# Mutating a minibinder against a (2Fe-2S) ferredoxin domain-containing protein

The target is a (2Fe-2S) ferredoxin domain-containing protein.

Target sequence: MTKDPKGRKEPGFQRHAFVCGHERPEGAARPSCTPKGSMELMRSLKHTVRERNIEGVRVQKSGCLDHCEYGPTCVIYPEGTWYSLTDERTLEAVLEHLASGTIDPSCTLKMD

Starting binder sequence: GPEEWEAIVAEVRFDLYNVLTPRQREVALQVARENFGASPERIADLFVERMGGSREARILGQMIEAHFRSVMYGEN

Predicted complex (target, then binder):
Amino acid sequence: MTKDPKGRKEPGFQRHAFVCGHERPEGAARPSCTPKGSMELMRSLKHTVRERNIEGVRVQKSGCLDHCEYGPTCVIYPEGTWYSLTDERTLEAVLEHLASGTIDPSCTLKMD
Amino acid sequence: GPEEWEAIVAEVRFDLYNVLTPRQREVALQVARENFGASPERIADLFVERMGGSREARILGQMIEAHFRSVMYGEN
């Protein structure tokens, strides 16, 4: 394995969340994740992670994750679990997943 | 230079270790090492091509692009 230039002993983050930050031009056939607060949601998630001292995780903006029709979306690795960030219960489920690895199946985004 | 590029590649590989499978990590490393100084977009495009252009590959490519951009330019 190539050595980490920062000297870290453990590769990766315990859980790594990618939040869709993609914007499409006005009038595009597919909606954008950004216009209705995905950036604010990402900042709120980052703030709460710090406030609750959830360690070993990362919340990061990404480009299009090809799920923009579900509103602001995110996915958490390594589990590969998707969420539509449309209500506070789901946001809390995301935080619990990041903190402990616990997944509430009633809050996950179901794919075909 | 080459040493700086290798450090960028190593950091990205280390950070995305739990996002990518071992095969996906190896392909991403090959692409980056074969294309010294390529843009994050170019690296992602080559990764997707080498993985066969699937929907999964395109989604992972967006994560690779975002992370290379973050490490290279401090964006996000």

Every structure and every verdict on binding here comes from a computed prediction, not from a measurement.

## 1. N76L

Q: The starting binder is the first template, the best design so far. What does N76L do at its C-terminus?

A: The modelled interface improves, and this mutant becomes the template. Binder Asn76 only grazes target Lys46, Gln60 and Lys61; leucine does the same and also brushes Met42. A hydrophobic contact with methionine may help, though such light contacts explain little.

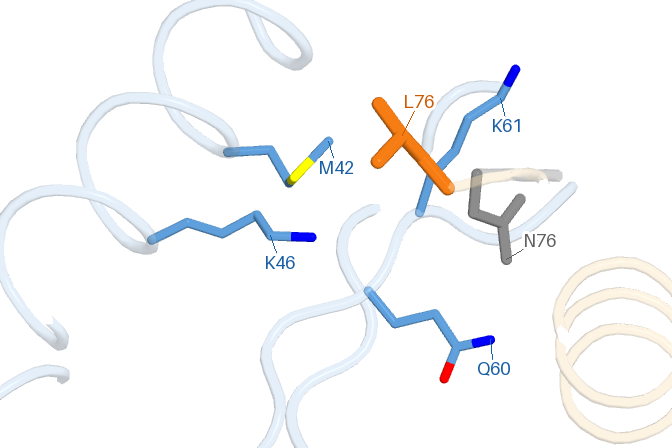
N76L, with the old side chain in gray, the new one in orange, and target Met42, Lys46, Gln60 and Lys61 in blue. The close-ups each come from a single predicted structure, whose polar contacts are dashed; only those that persist from model to model count as bonds in the text.

## 2. N18R+M63L

Q: How does N18R+M63L, in helices 1 and 4 respectively, affect binding?

A: Predicted affinity rises, and both mutations join the template. Binder residue 18 shifts its hydrogen bond from the backbone of target Phe13 to that of Pro11. Leu63 keeps methionine's packing against target Phe18 and Tyr77 but loses Leu65. This mutant alone cannot show which mutation helps.

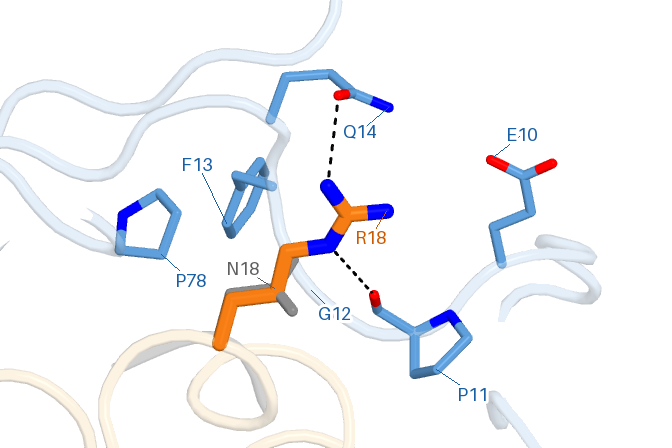
N18R beside target Glu10, Pro11 and Phe13.

## 3. F14L

Q: What happens when F14L removes an aromatic ring from helix 1?

A: Predicted affinity is about the same, so the template stays. Binder Phe14 lies against target Asp4, Arg8, Glu10 and Pro11. Leucine retains only the Asp4 contact and the backbone hydrogen bond with Gly12, while binder Asp15 gains a salt bridge to target Lys6. Either the ring contributes little or the new bridge offsets its loss.

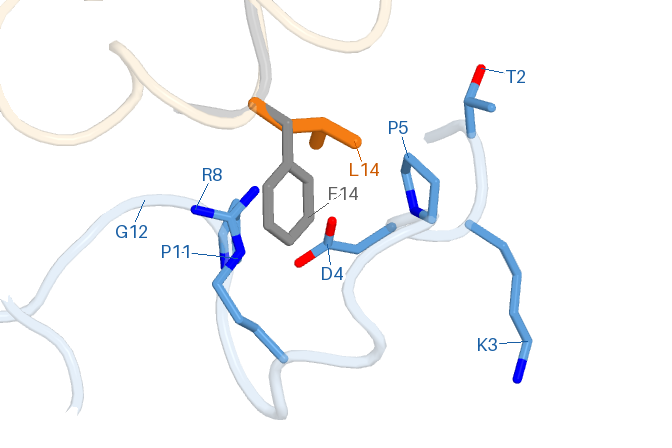
F14L near target Asp4, Arg8, Pro11 and Gly12.

## 4. E11W+Y17L

Q: How does the helix 1 pair E11W+Y17L fare?

A: The mutant is predicted to bind more weakly and is set aside. Binder Glu11 forms a salt bridge with target Lys6, whereas tryptophan rests on Pro5. Leu17 meets target Pro11 just as tyrosine does. Losing the glutamate's charge is a plausible cause, although binder Asp15 picks up Lys6 and neither mutation is tested alone.

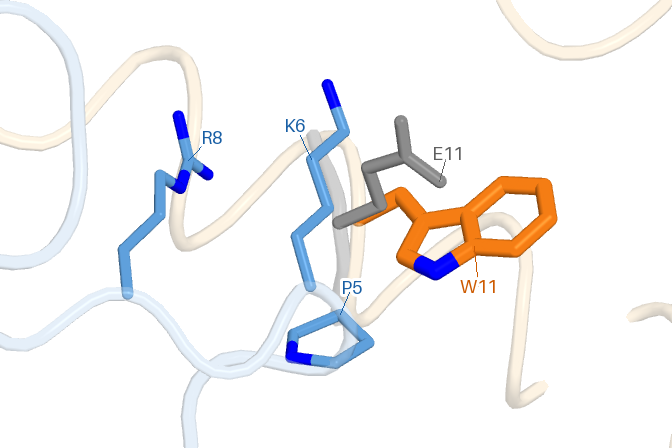
E11W near target Pro5, Lys6 and Arg8.

## 5. F14S+L76N

Q: F14S+L76N puts serine in helix 1 and restores the original C-terminus. What follows?

A: The pair is computed to be favorable, giving a template that differs from the start by F14S+N18R+M63L. Binder Ser14 hydrogen-bonds to target Asp4 and Arg8, where phenylalanine only packs; it also touches Pro5 and keeps the Gly12 backbone bond. Nearby, binder Asp15 gains a salt bridge to target Lys6, and binder Arg18 settles against target Phe13. Asn76 trades leucine's packing on target Met42 for glancing contacts.

A small hydroxyl side chain plausibly suits this charged loop. Since L76N undoes an earlier gain, serine is the likelier contributor, but it is not tested separately.

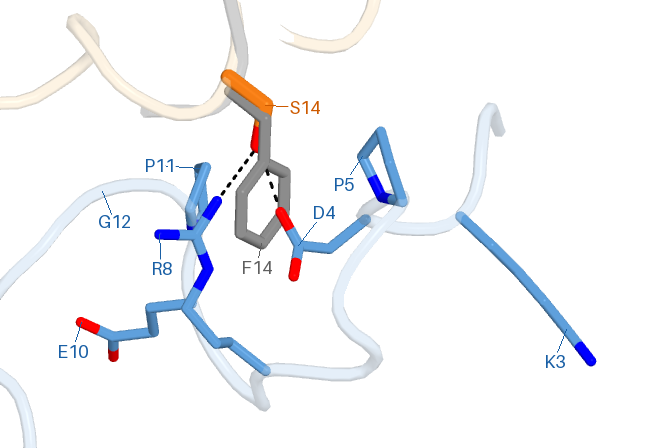
F14S among target Asp4, Pro5, Arg8 and Gly12.

## 6. E11S+A66P

Q: What is the effect of E11S+A66P, in helices 1 and 4?

A: The modelled interface deteriorates sharply, and the template is kept. Binder Ser11 loses the salt bridge to target Lys6 and finds no lasting partner. Pro66 still touches target Ser62, but binder Ser70 loses its hydrogen bond to target Arg58. Proline lacks a backbone amide hydrogen and may distort helix 4, so either mutation could be responsible.

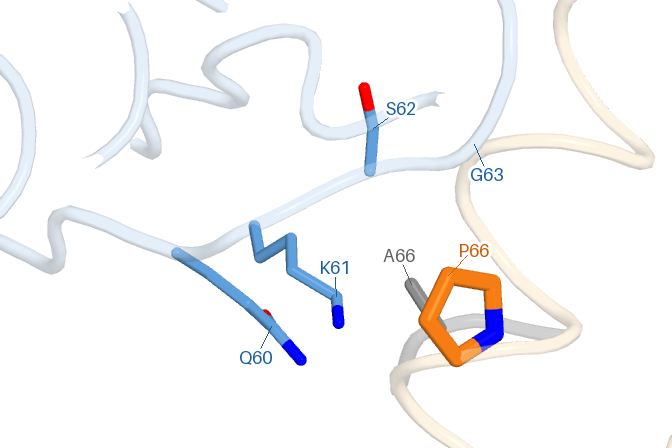
A66P beside target Gln60, Lys61, Ser62 and Gly63.

## 7. R18N

Q: What if R18N returns this helix 1 position to its starting residue?

A: Predicted affinity falls steeply, so Arg18 stays. In the current template, binder Arg18 forms a salt bridge with target Glu10, hydrogen-bonds to the Pro11 backbone and lies against Phe13. Asparagine instead bonds to the Phe13 backbone and touches Pro78. This single mutation isolates arginine's value, which probably comes from combining reach with positive charge.

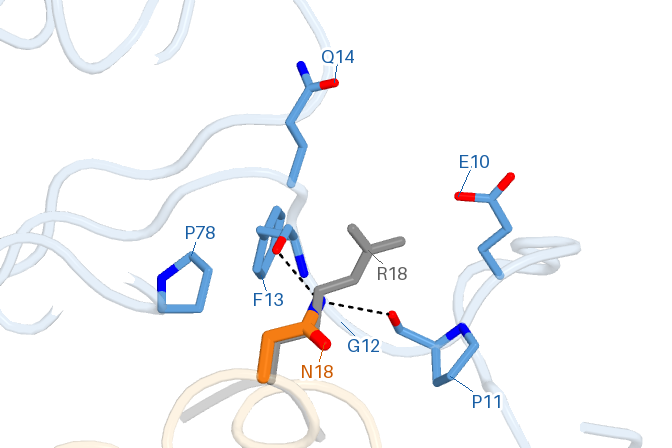
R18N near target Glu10, Pro11, Phe13 and Pro78.

## 8. D15R

Q: How does the binder respond to D15R, a charge reversal in helix 1?

A: It is predicted to bind far more weakly, and the mutation is dropped. Binder Asp15 forms salt bridges with target Lys6 and Arg8. Arginine keeps the packing on target Phe13 but loses those bridges and brings positive charge close to target Arg58. Binder Glu11 also lets go of Lys6. Lost attraction and added repulsion probably both contribute.

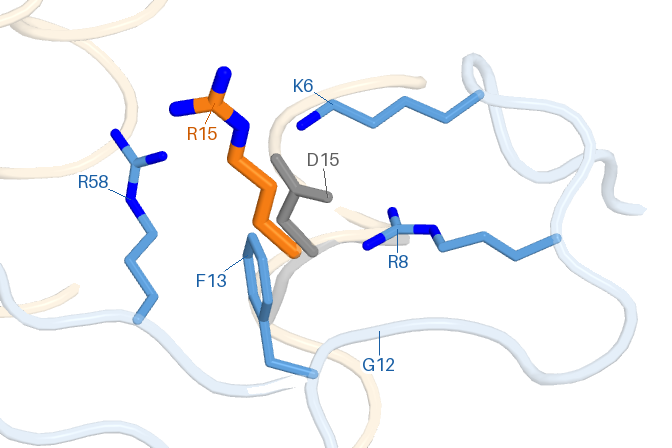
D15R among target Lys6, Arg8, Phe13 and Arg58.

## 9. S14M+D15F

Q: What comes of placing hydrophobic neighbors in helix 1 with S14M+D15F?

A: The combination is computed to be strongly unfavorable, leaving the template unchanged. Binder Met14 contacts target Arg8 and Pro11 but lacks serine's hydrogen bonds, including the backbone bond to Gly12. Phe15 lies against target Phe13 and Arg58 without aspartate's salt bridges. Nonpolar packing appears to be a poor substitute for this polar network.

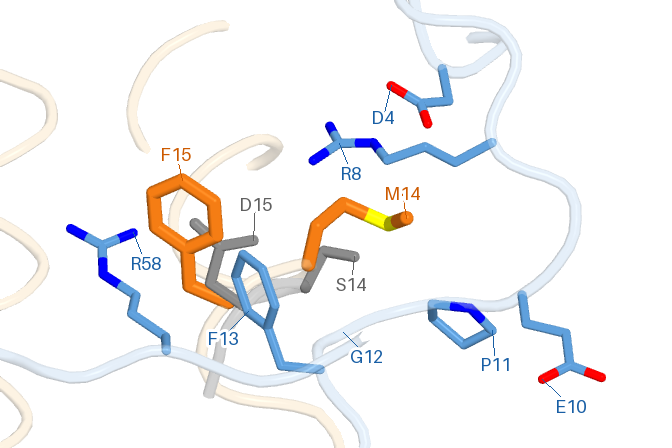
S14M+D15F near target Asp4, Arg8, Pro11, Phe13 and Arg58.

## 10. D15L

Q: D15L gives helix 1 an uncharged side chain of similar shape. What is the result?

A: Predicted affinity falls a long way, and Asp15 is retained. Leucine still meets target Phe13 but cannot form salt bridges with Lys6 and Arg8, and some packing elsewhere disappears. Because leucine adds no repelling charge, losing the carboxylate seems enough to explain the damage.

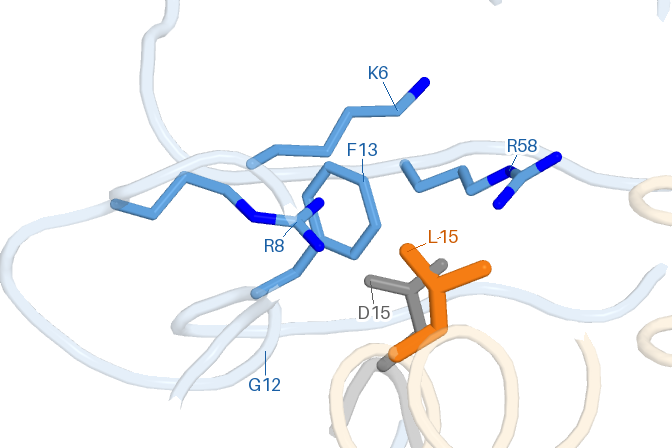
D15L near target Lys6, Arg8 and Phe13.

## 11. D15G+L63R

Q: What does D15G+L63R do across helices 1 and 4?

A: The modelled interface deteriorates severely, and neither mutation is adopted. The binder cannot be placed reliably, so its new contacts are unknown. Glycine removes the carboxylate that pairs with target Lys6 and Arg8 and may loosen the helix. Arginine puts a charge where binder Leu63 meets target Phe18 and Tyr77, which could also hurt.

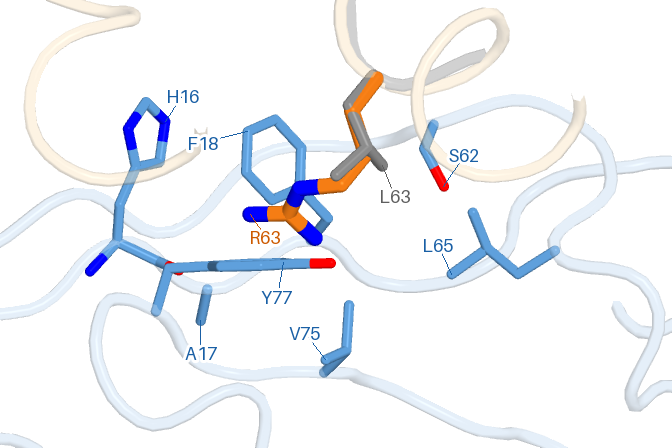
L63R, with the mutant laid onto the template's pose, near target Phe18, Leu65 and Tyr77.

## 12. R18E+L60V

Q: How does R18E+L60V, also spanning helices 1 and 4, compare with the template?

A: This mutant is predicted to bind much more weakly and is discarded. Its binding geometry is uncertain, but glutamate in place of binder Arg18 might repel target Glu10. Binder Leu60 only skims target Tyr77 in the template, and valine's share of the effect is unknown.

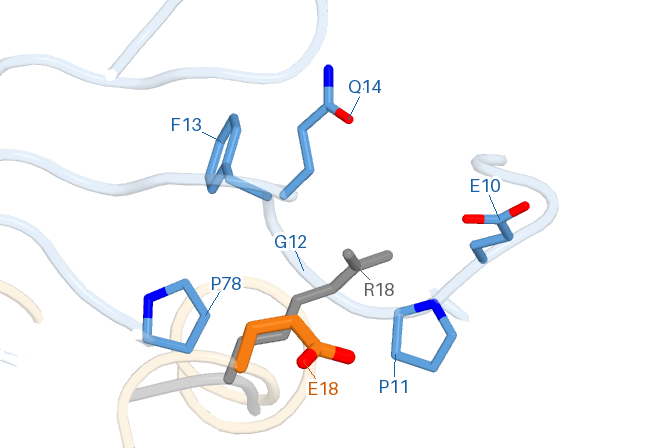
R18E with target Glu10, Pro11 and Phe13.

## 13. V19L+I59F

Q: What happens when V19L+I59F enlarges hydrophobic side chains in helices 1 and 4?

A: Predicted affinity falls sharply, so the template stands. Binder Val19 nestles against target His16, Phe18 and Tyr77, and binder Ile59 against target Leu65, Asp66 and Trp82. These sites may lack room for more bulk, but the mutant yields no dependable complex in which to check.

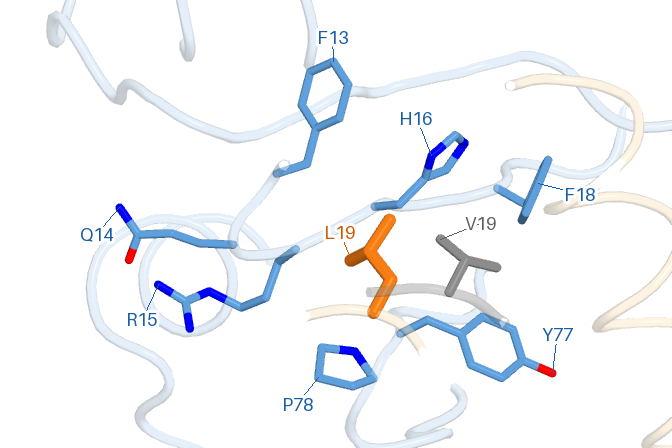
V19L with target His16, Phe18 and Tyr77.

## 14. R18Y+A66R

Q: R18Y+A66R removes an arginine from helix 1 and adds one to helix 4. How does it fare?

A: The exchange is computed to be highly unfavorable and is not kept. Binder Tyr18 lies against target Phe13 and Gln14, without the Glu10 salt bridge or Pro11 hydrogen bond. Arg66 gives up alanine's packing on target Ser62 and only grazes Phe18, Gln60 and Lys61. Binder Ser14 also loses its bond to target Asp4, suggesting that the disturbance spreads.

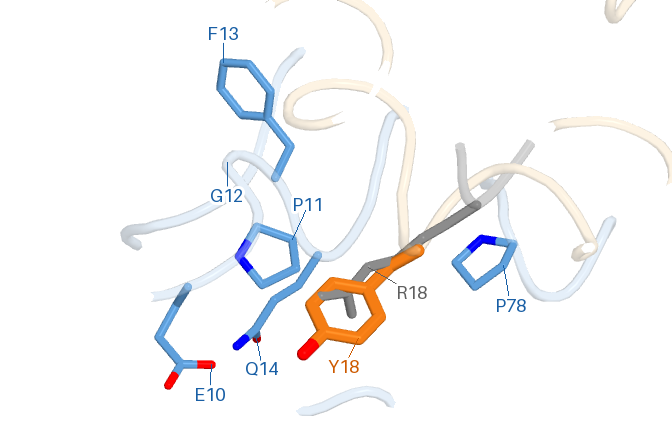
R18Y near target Glu10, Pro11, Phe13 and Gln14.

## 15. A10V+R18V

Q: What do the valines of A10V+R18V do in helix 1?

A: The modelled interface deteriorates greatly, and the template remains. Binder Ala10 brushes target Pro5, whereas Val10 has no consistent contact. Val18 packs against target Phe13, Gln14 and Pro78 but loses arginine's polar bonds. Binder Asp15 also switches from target Lys6 and Arg8 to Arg58, so a looser hold on the charged loop is a likely cause.

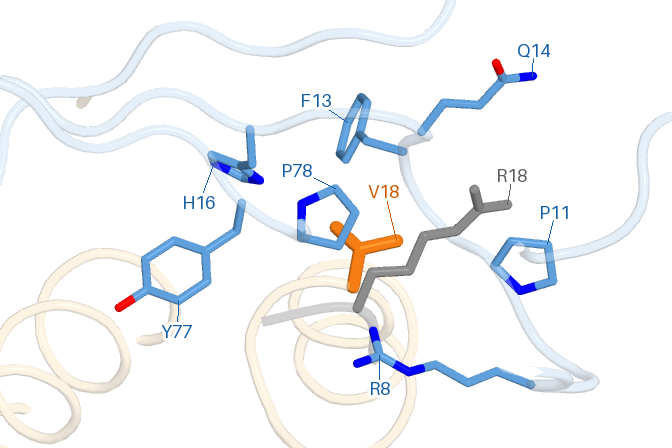
R18V near target Phe13, Gln14 and Pro78.

## 16. R18A+R55Q

Q: What follows when R18A+R55Q replaces arginines in helices 1 and 4?

A: The binder is predicted to bind far more weakly, so both arginines stay. Ala18 makes only faint contacts around target Phe13. Gln55 still hydrogen-bonds to target Asp66 but cannot keep the salt bridge. Losing binder Arg18 is already costly in R18N, so the part played by R55Q is unresolved.

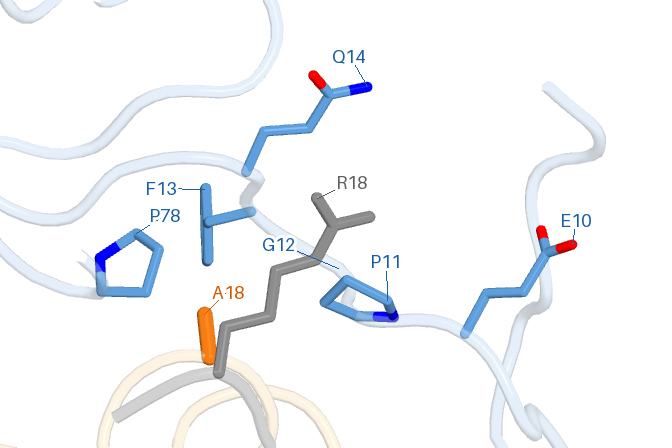
R18A near target Glu10, Phe13, Gln14 and Pro78.

## 17. R18N+V19W

Q: How does R18N+V19W, at adjacent helix 1 positions, affect binding?

A: Predicted affinity falls heavily, and the template is unchanged. No trustworthy arrangement of the complex emerges. R18N is damaging alone, and tryptophan may additionally crowd target His16, Phe18 and Tyr77, where binder Val19 fits.

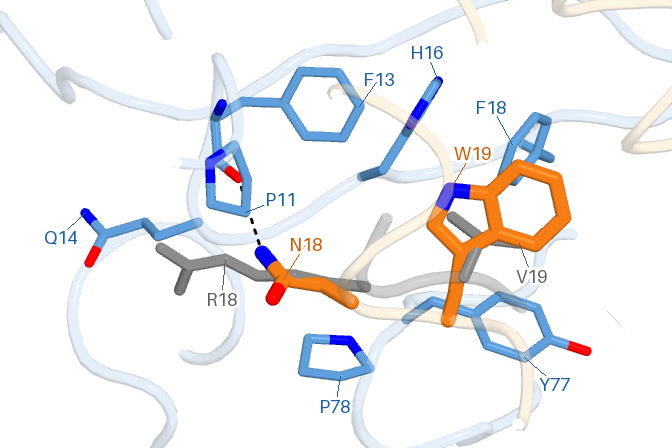
R18N+V19W with target Phe13, His16, Phe18 and Tyr77.

## The best design

Mutant 5 is the best overall. It carries F14S+N18R+M63L and is predicted, with a confidently modelled interface, to bind much more tightly than the starting binder.

Final binder sequence: GPEEWEAIVAEVRSDLYRVLTPRQREVALQVARENFGASPERIADLFVERMGGSREARILGQLIEAHFRSVMYGEN

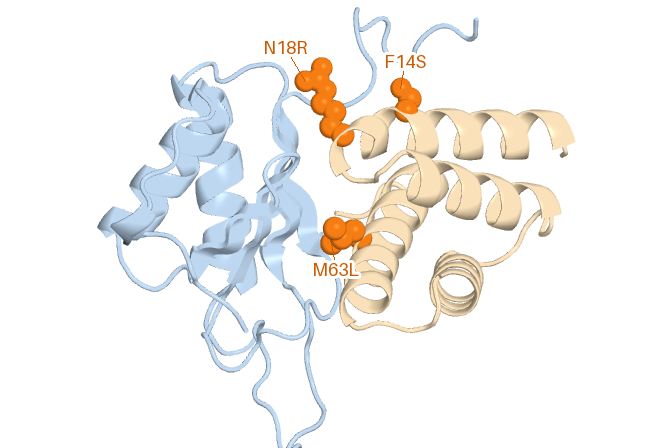
The final complex, with the target in pale blue, the binder in pale orange and the side chains of F14S+N18R+M63L as orange spheres.

## What this target wants from a binder

The predictions favor a polar face on helix 1 that complements the target's charged N-terminal loop. Single mutations give the clearest support to binder Asp15, paired with target Lys6 and Arg8, and binder Arg18, reaching target Glu10, Pro11 and Phe13. Paired mutations suggest a small hydrogen-bonding residue at position 14, facing target Asp4 and Arg8, and an acid at position 11, facing Lys6.

The favored model also has aliphatic packing: binder Val19 and Leu63 on target Phe18 and Tyr77, and binder Ile59 on target Leu65 and Trp82. Along helix 4, binder Arg55 and Arg58 pair with target Asp66, and the small Ala66 fits against target Ser62. Binder Gln62, His67 and Ser70 add hydrogen bonds whose importance is untested.

The predictions argue against removing or reversing the charge at binder position 15 or 18. More tentatively, since these changes come only in pairs, they disfavor extra bulk at 19 and 59, arginine at 63, and proline or arginine at 66.